# A helical minibinder against a NUDT7-like enzyme

The target is the peroxisomal coenzyme A diphosphatase NUDT7-like isoform X1 of Hyperolius riggenbachi, possibly just one domain of it.

Target sequence: MSVMTTAGAQAEDQQSLRKKLKTLMSRYNVGSRFANIPLQKASILLPVVIKEGRLHTILTVRSMKLSVMPGQVCFPGGRQDPGDQDYVETALRESREEIGLCPNQVEVIGNFVPCISMPPAVYVVTPVVGIVEDTFQPTSNPKEVTDVLCIPLEFFLSRDHCTVVVCMSEQ

Starting binder, 72 residues: MLVLDRKFFARLLGLDYSDRIPEYVRKVYNKLKKNGSTLTKEEAVEFFKEVIYVEDDDEEAEQKIEDTLDSL

Three binder helices cover a largely hydrophobic surface. Helix 1 sets F8, F9, L12 and L13 against a patch that includes target L46, F75, F112 and F156. Helix 2 runs past target I116, M118 and P38, while helix 3 meets target R33, F34 and I37, and the loop after it reaches target V113. All structures and binding changes described here are a computational model's predictions, not experimental observations.

## Helices 1 and 2

R11Q leaves predicted binding essentially unchanged. Binder R11, on helix 1, only grazes target F156, L157 and R159, and the glutamine has no lasting contact, so the arginine itself seems dispensable. The starting design remains the running best.

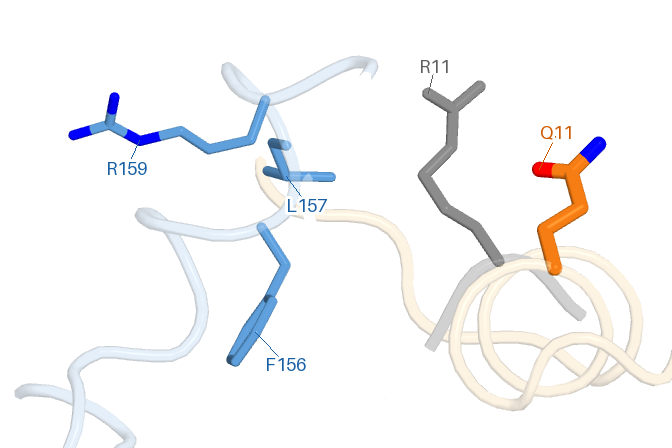
R11Q near target F156, L157 and R159, with the old side chain gray, the new one orange and target residues blue. In every panel, a dashed line is a polar contact in that particular model; the text counts only contacts that most of the models share.

Y24E is also expected to make little difference to affinity and is not kept. The helix 2 tyrosine lies against target I116 and M118 and hydrogen-bonds to the I116 backbone. Glutamate does neither, but binder Y17 takes up a bond to that backbone, which may compensate.

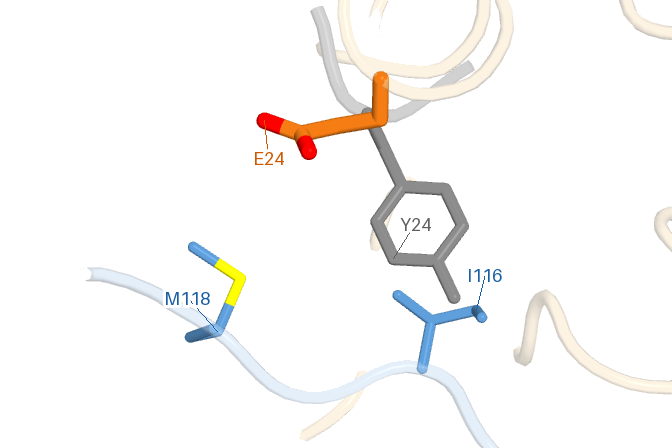
Y24E with target I116 and M118.

With Y24H, the modelled interface deteriorates sharply. The mutant cannot be placed reliably on the target, so there are no trustworthy contacts to compare with tyrosine's. Losing the bond to target I116 is an insufficient explanation, since glutamate loses it too.

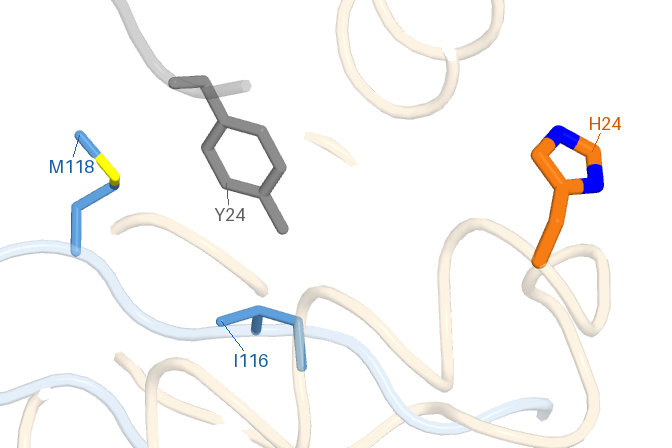
Y24H laid onto the earlier design's pose, beside target I116 and M118.

L13K is predicted to bind much more weakly. Binder L13 nestles among target L46, F75 and P127, whereas the lysine mutant has no dependable pose. The likely difficulty is the cost of burying a charge among nonpolar side chains.

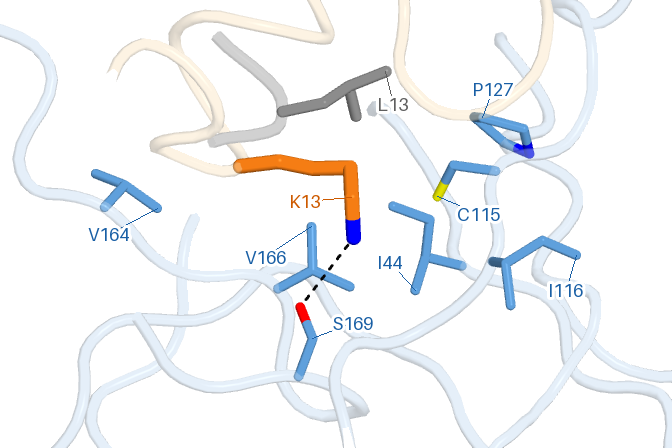
L13K with surrounding target residues, including I44, C115, I116 and P127.

Y24W is expected to reduce affinity. Tryptophan is bulkier than tyrosine and lacks the hydroxyl, so it may fit poorly against target I116 and M118, but the pose is too uncertain to tell. An aromatic ring alone is evidently not enough.

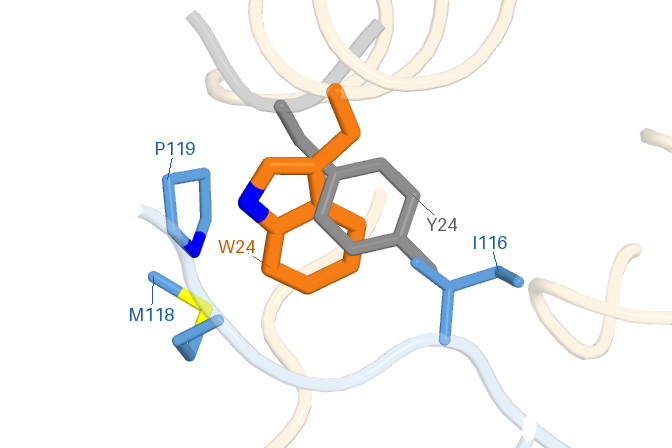
Y24W near target I116, M118 and P119.

F9Q is predicted to bind much more tightly and becomes the running best. Both side chains rest against target F112 from helix 1. Elsewhere, binder Y17 replaces Y24 in bonding to the target I116 backbone, binder V28 gains target V122, and binder F47 leaves I116. Glutamine may suit a partly exposed site, touching the ring with its methylenes while its amide stays solvated. The contacts alone do not explain the size of the gain, as the new Y17 and V28 contacts also appear with Y24E.

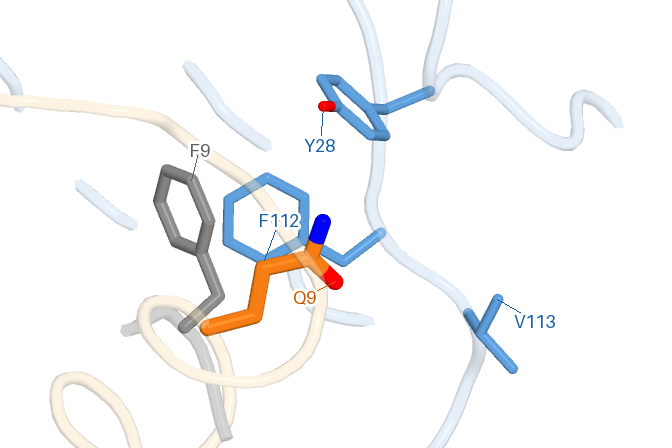
F9Q with target Y28, F112 and V113.

## The target's R33–L39 loop

N35I, made on the Q9 design, is expected to reduce affinity greatly. Binder N35, on helix 2, touches target P38 and hydrogen-bonds to its backbone. Isoleucine keeps the touch but has no polar group for the bond, and the salt bridge from binder E50 to target R33 also disappears. The asparagine probably helps hold the binder in register with this loop.

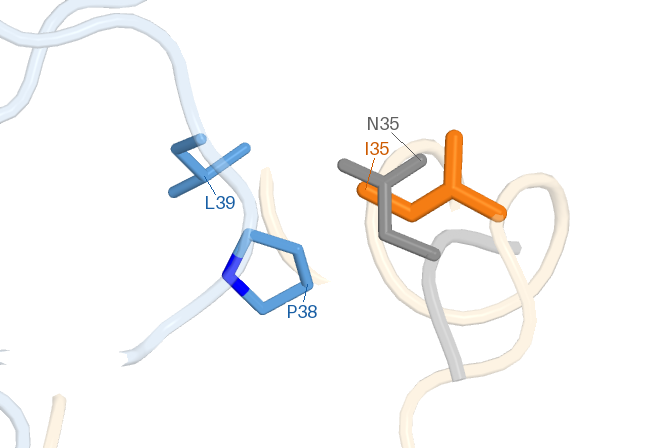
N35I beside target P38 and L39.

The modelled interface also deteriorates severely with E50R. The helix 3 glutamate pairs with target R33 and leans on F34. Arginine gives up both and brings a positive charge close to R33, presumably turning attraction into repulsion.

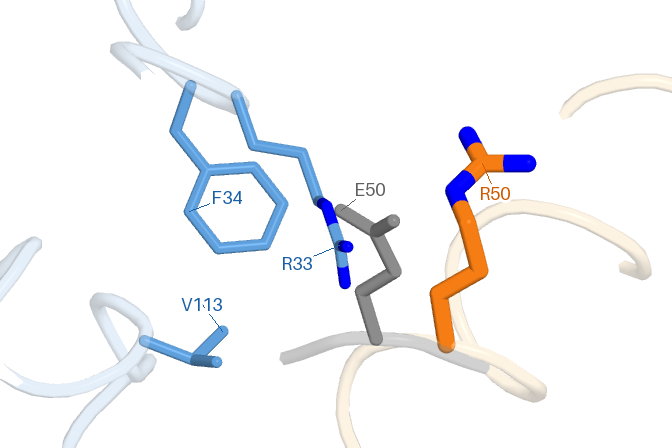
E50R with target R33, F34 and V113.

## Along the target's V113–M118 stretch

With Y24V the modelled interface improves, and F9Q/Y24V becomes the running best. In the Q9 design, Y24 still touches target I116 and M118, but Y17 supplies the backbone bond. Valine retains only M118, which neighbouring binder E23 now reaches as well. A compact side chain may let helix 2 settle against the methionine, although the earlier substitutions here, all made with F9 present, show no simple size rule.

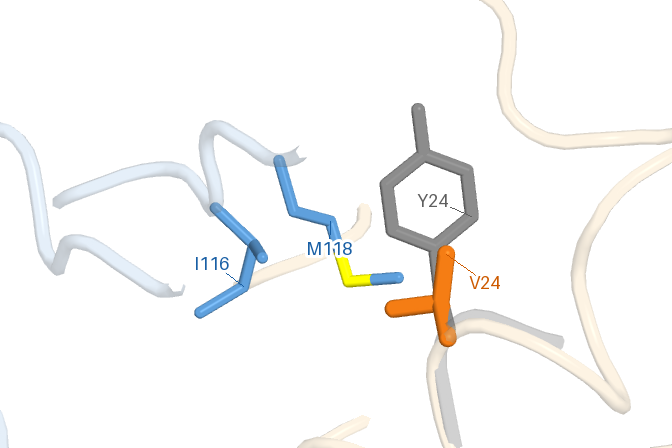
Y24V with target I116 and M118.

Y53Q is predicted to bind far more weakly than this new running best. From the loop after helix 3, binder Y53 hydrogen-bonds to the target V113 backbone and lies against V113 and C115. Glutamine merely brushes that stretch, and binder E23 and V24 lose target M118. Tyrosine's reach and flat ring appear to matter, since the shorter, flexible amide does not reproduce the bond.

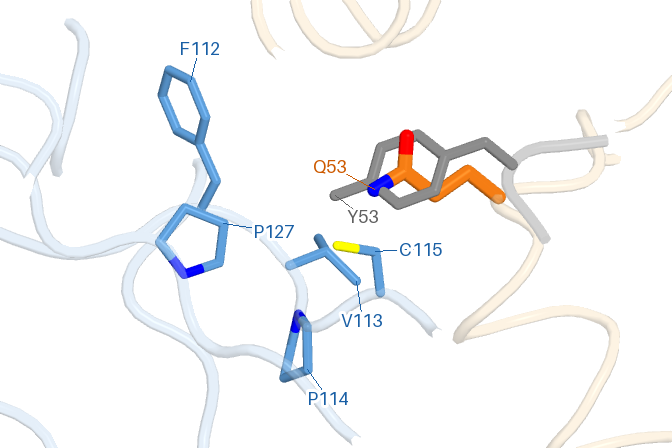
Y53Q beside target F112, V113, P114, C115 and P127.

## The margins of the interface

M1E is expected to reduce affinity. Neither side chain at the binder's N-terminus holds a persistent contact with the target. Binder D5 loses target Y28 and binder E23 loses target M118, while other contacts form, so the effect may be indirect and has no clear structural explanation.

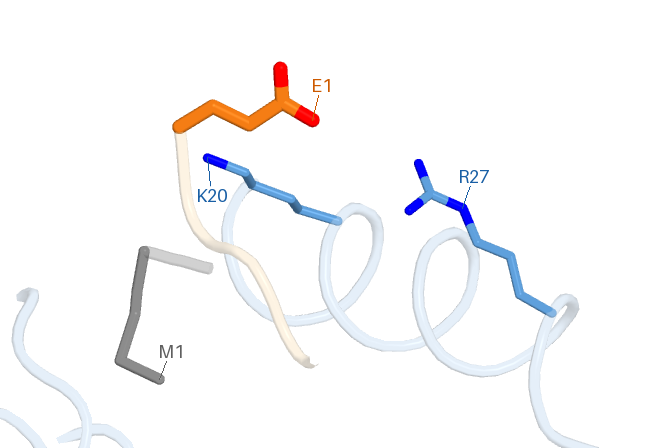
M1E near target K20 and R27, with the old binder laid onto the new pose.

For I52L, predicted binding holds about level. Leucine at this helix 3 position makes fuller contact with target I116 than isoleucine does, but binder L13 loses target F75 and the contacts around target M118 are reshuffled. These changes may cancel out, and I52 stays.

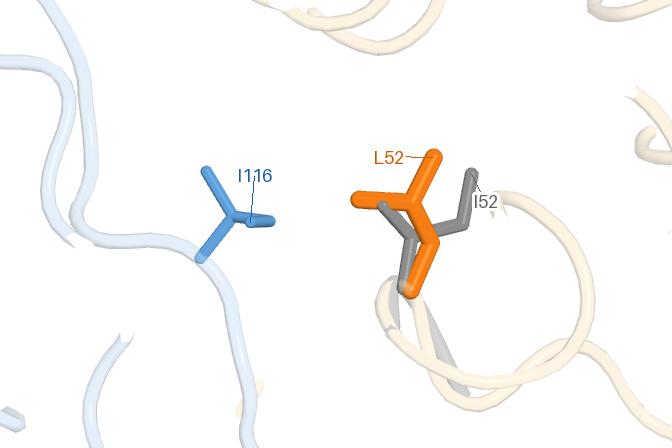
I52L beside target I116.

The modelled interface neither improves nor deteriorates appreciably with K31E, which is not carried forward. Lysine and glutamate both lie against target L39 from helix 2. That suggests the contact relies on the aliphatic stem of the side chain, with little regard for its charge.

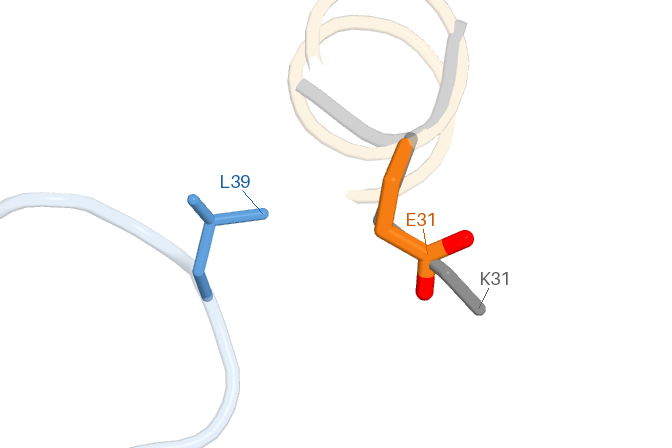
K31E beside target L39.

## Around target P38, F156 and F34

N35I, now made on F9Q/Y24V, is predicted to bind more weakly. Once again isoleucine touches target P38 without the backbone hydrogen bond, and binder E50 loses its salt bridge to target R33. Seeing the same pattern in two backgrounds strengthens the inference that these polar contacts depend on N35.

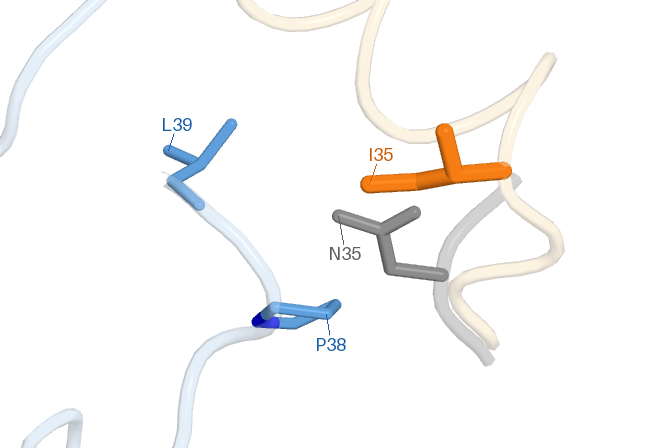
N35I with target P38 and L39.

R11D is expected to reduce affinity drastically, and the mutant's placement is unreliable. Binder R11 only skims target F156, L157 and S158, and glutamine was tolerated in the starting design, so lost contacts are an unlikely cause. Aspartate's negative charge may be unwelcome here, or its poor helix propensity may unsettle helix 1.

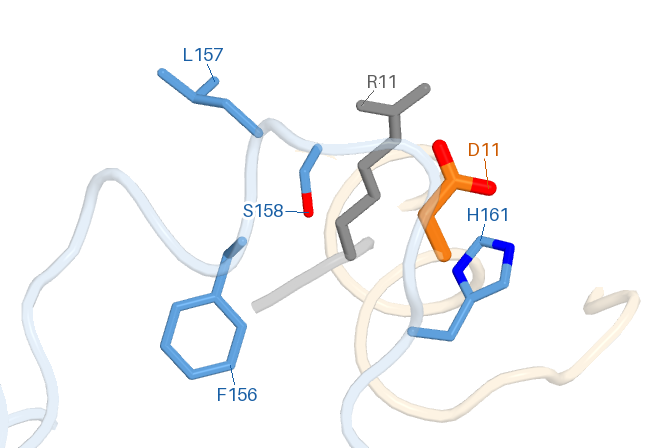
R11D laid onto the earlier design's pose, near target F156, L157, S158 and H161.

With L12F, the modelled interface deteriorates markedly. Leucine fits against target F75 and F156, and phenylalanine reaches L46 and L153 as well. However, binder F8 loses target F156 and binder D5 loses target Y28. The larger ring probably overfills the site and displaces its neighbours, so touching more residues need not mean a better fit.

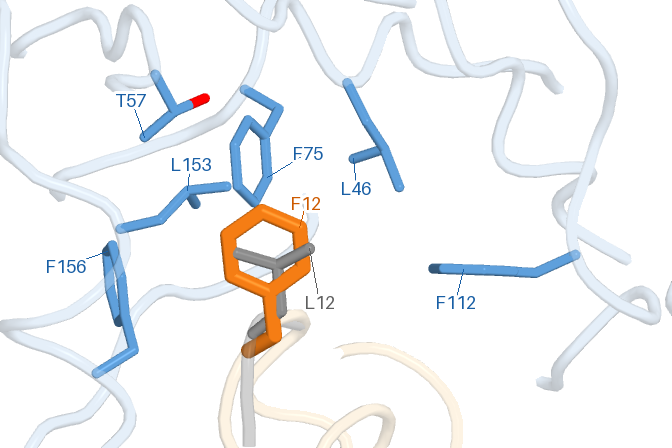
L12F among target L46, T57, F75, F112, L153 and F156.

F47S is predicted to bind much more weakly. The helix 3 phenylalanine spans target F34 and I37, whereas serine keeps only F34. Binder L13 also loses target F75, and binder E23 and V24 lose target M118. A small polar side chain likely leaves this hydrophobic patch poorly covered and allows the binder to shift.

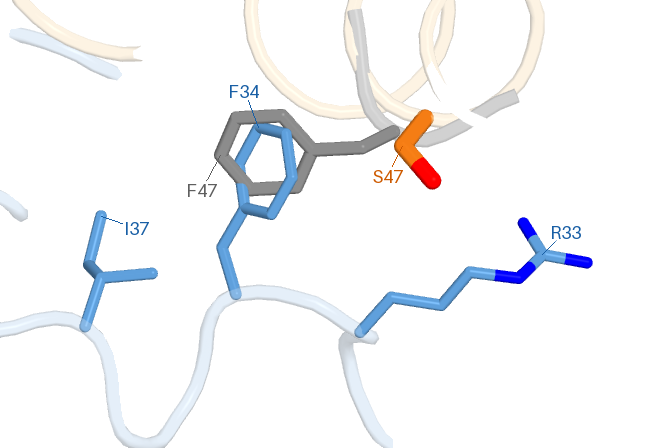
F47S with target R33, F34 and I37.

## What this surface asks of a binder

The best design overall is F9Q/Y24V, which has a confidently modelled interface and is predicted to bind much more tightly than the start.

Final binder sequence: MLVLDRKFQARLLGLDYSDRIPEVVRKVYNKLKKNGSTLTKEEAVEFFKEVIYVEDDDEEAEQKIEDTLDSL

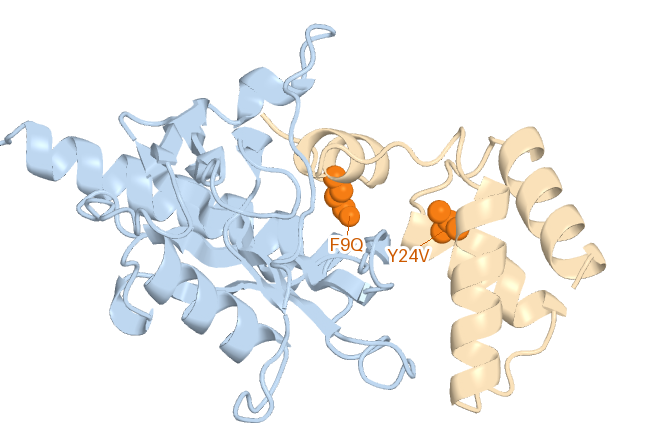
The final complex, with the target pale blue, the binder pale orange and the side chains that differ from the start as orange spheres.

The predictions favor a closely fitted hydrophobic centre: leucines at binder positions 12 and 13 against target F75, F156, L46 and P127, and a large nonpolar side chain, F47, over target F34 and I37. Around it they favor specific polar partners, with binder N35 bonding to the target P38 backbone, Y53 to the V113 backbone, and an acidic residue at 50 facing target R33. Binder Y17 also bonds to the target I116 backbone, though it was never substituted.

Two aromatic positions do better in the model with something smaller: glutamine at binder position 9 beside target F112 and, with that in place, valine at 24 beside target M118. Position 31 accepts either charge, and 52 takes leucine or isoleucine.

The changes the predictions disfavor are extra bulk at 12, a buried charge at 13, a positive charge at 50, a small polar residue at 47, histidine or tryptophan at 24, and loss of the backbone bonds from 35 and 53. Acidic residues at 1 and 11 also fare poorly, even though those positions make little or no contact with the target.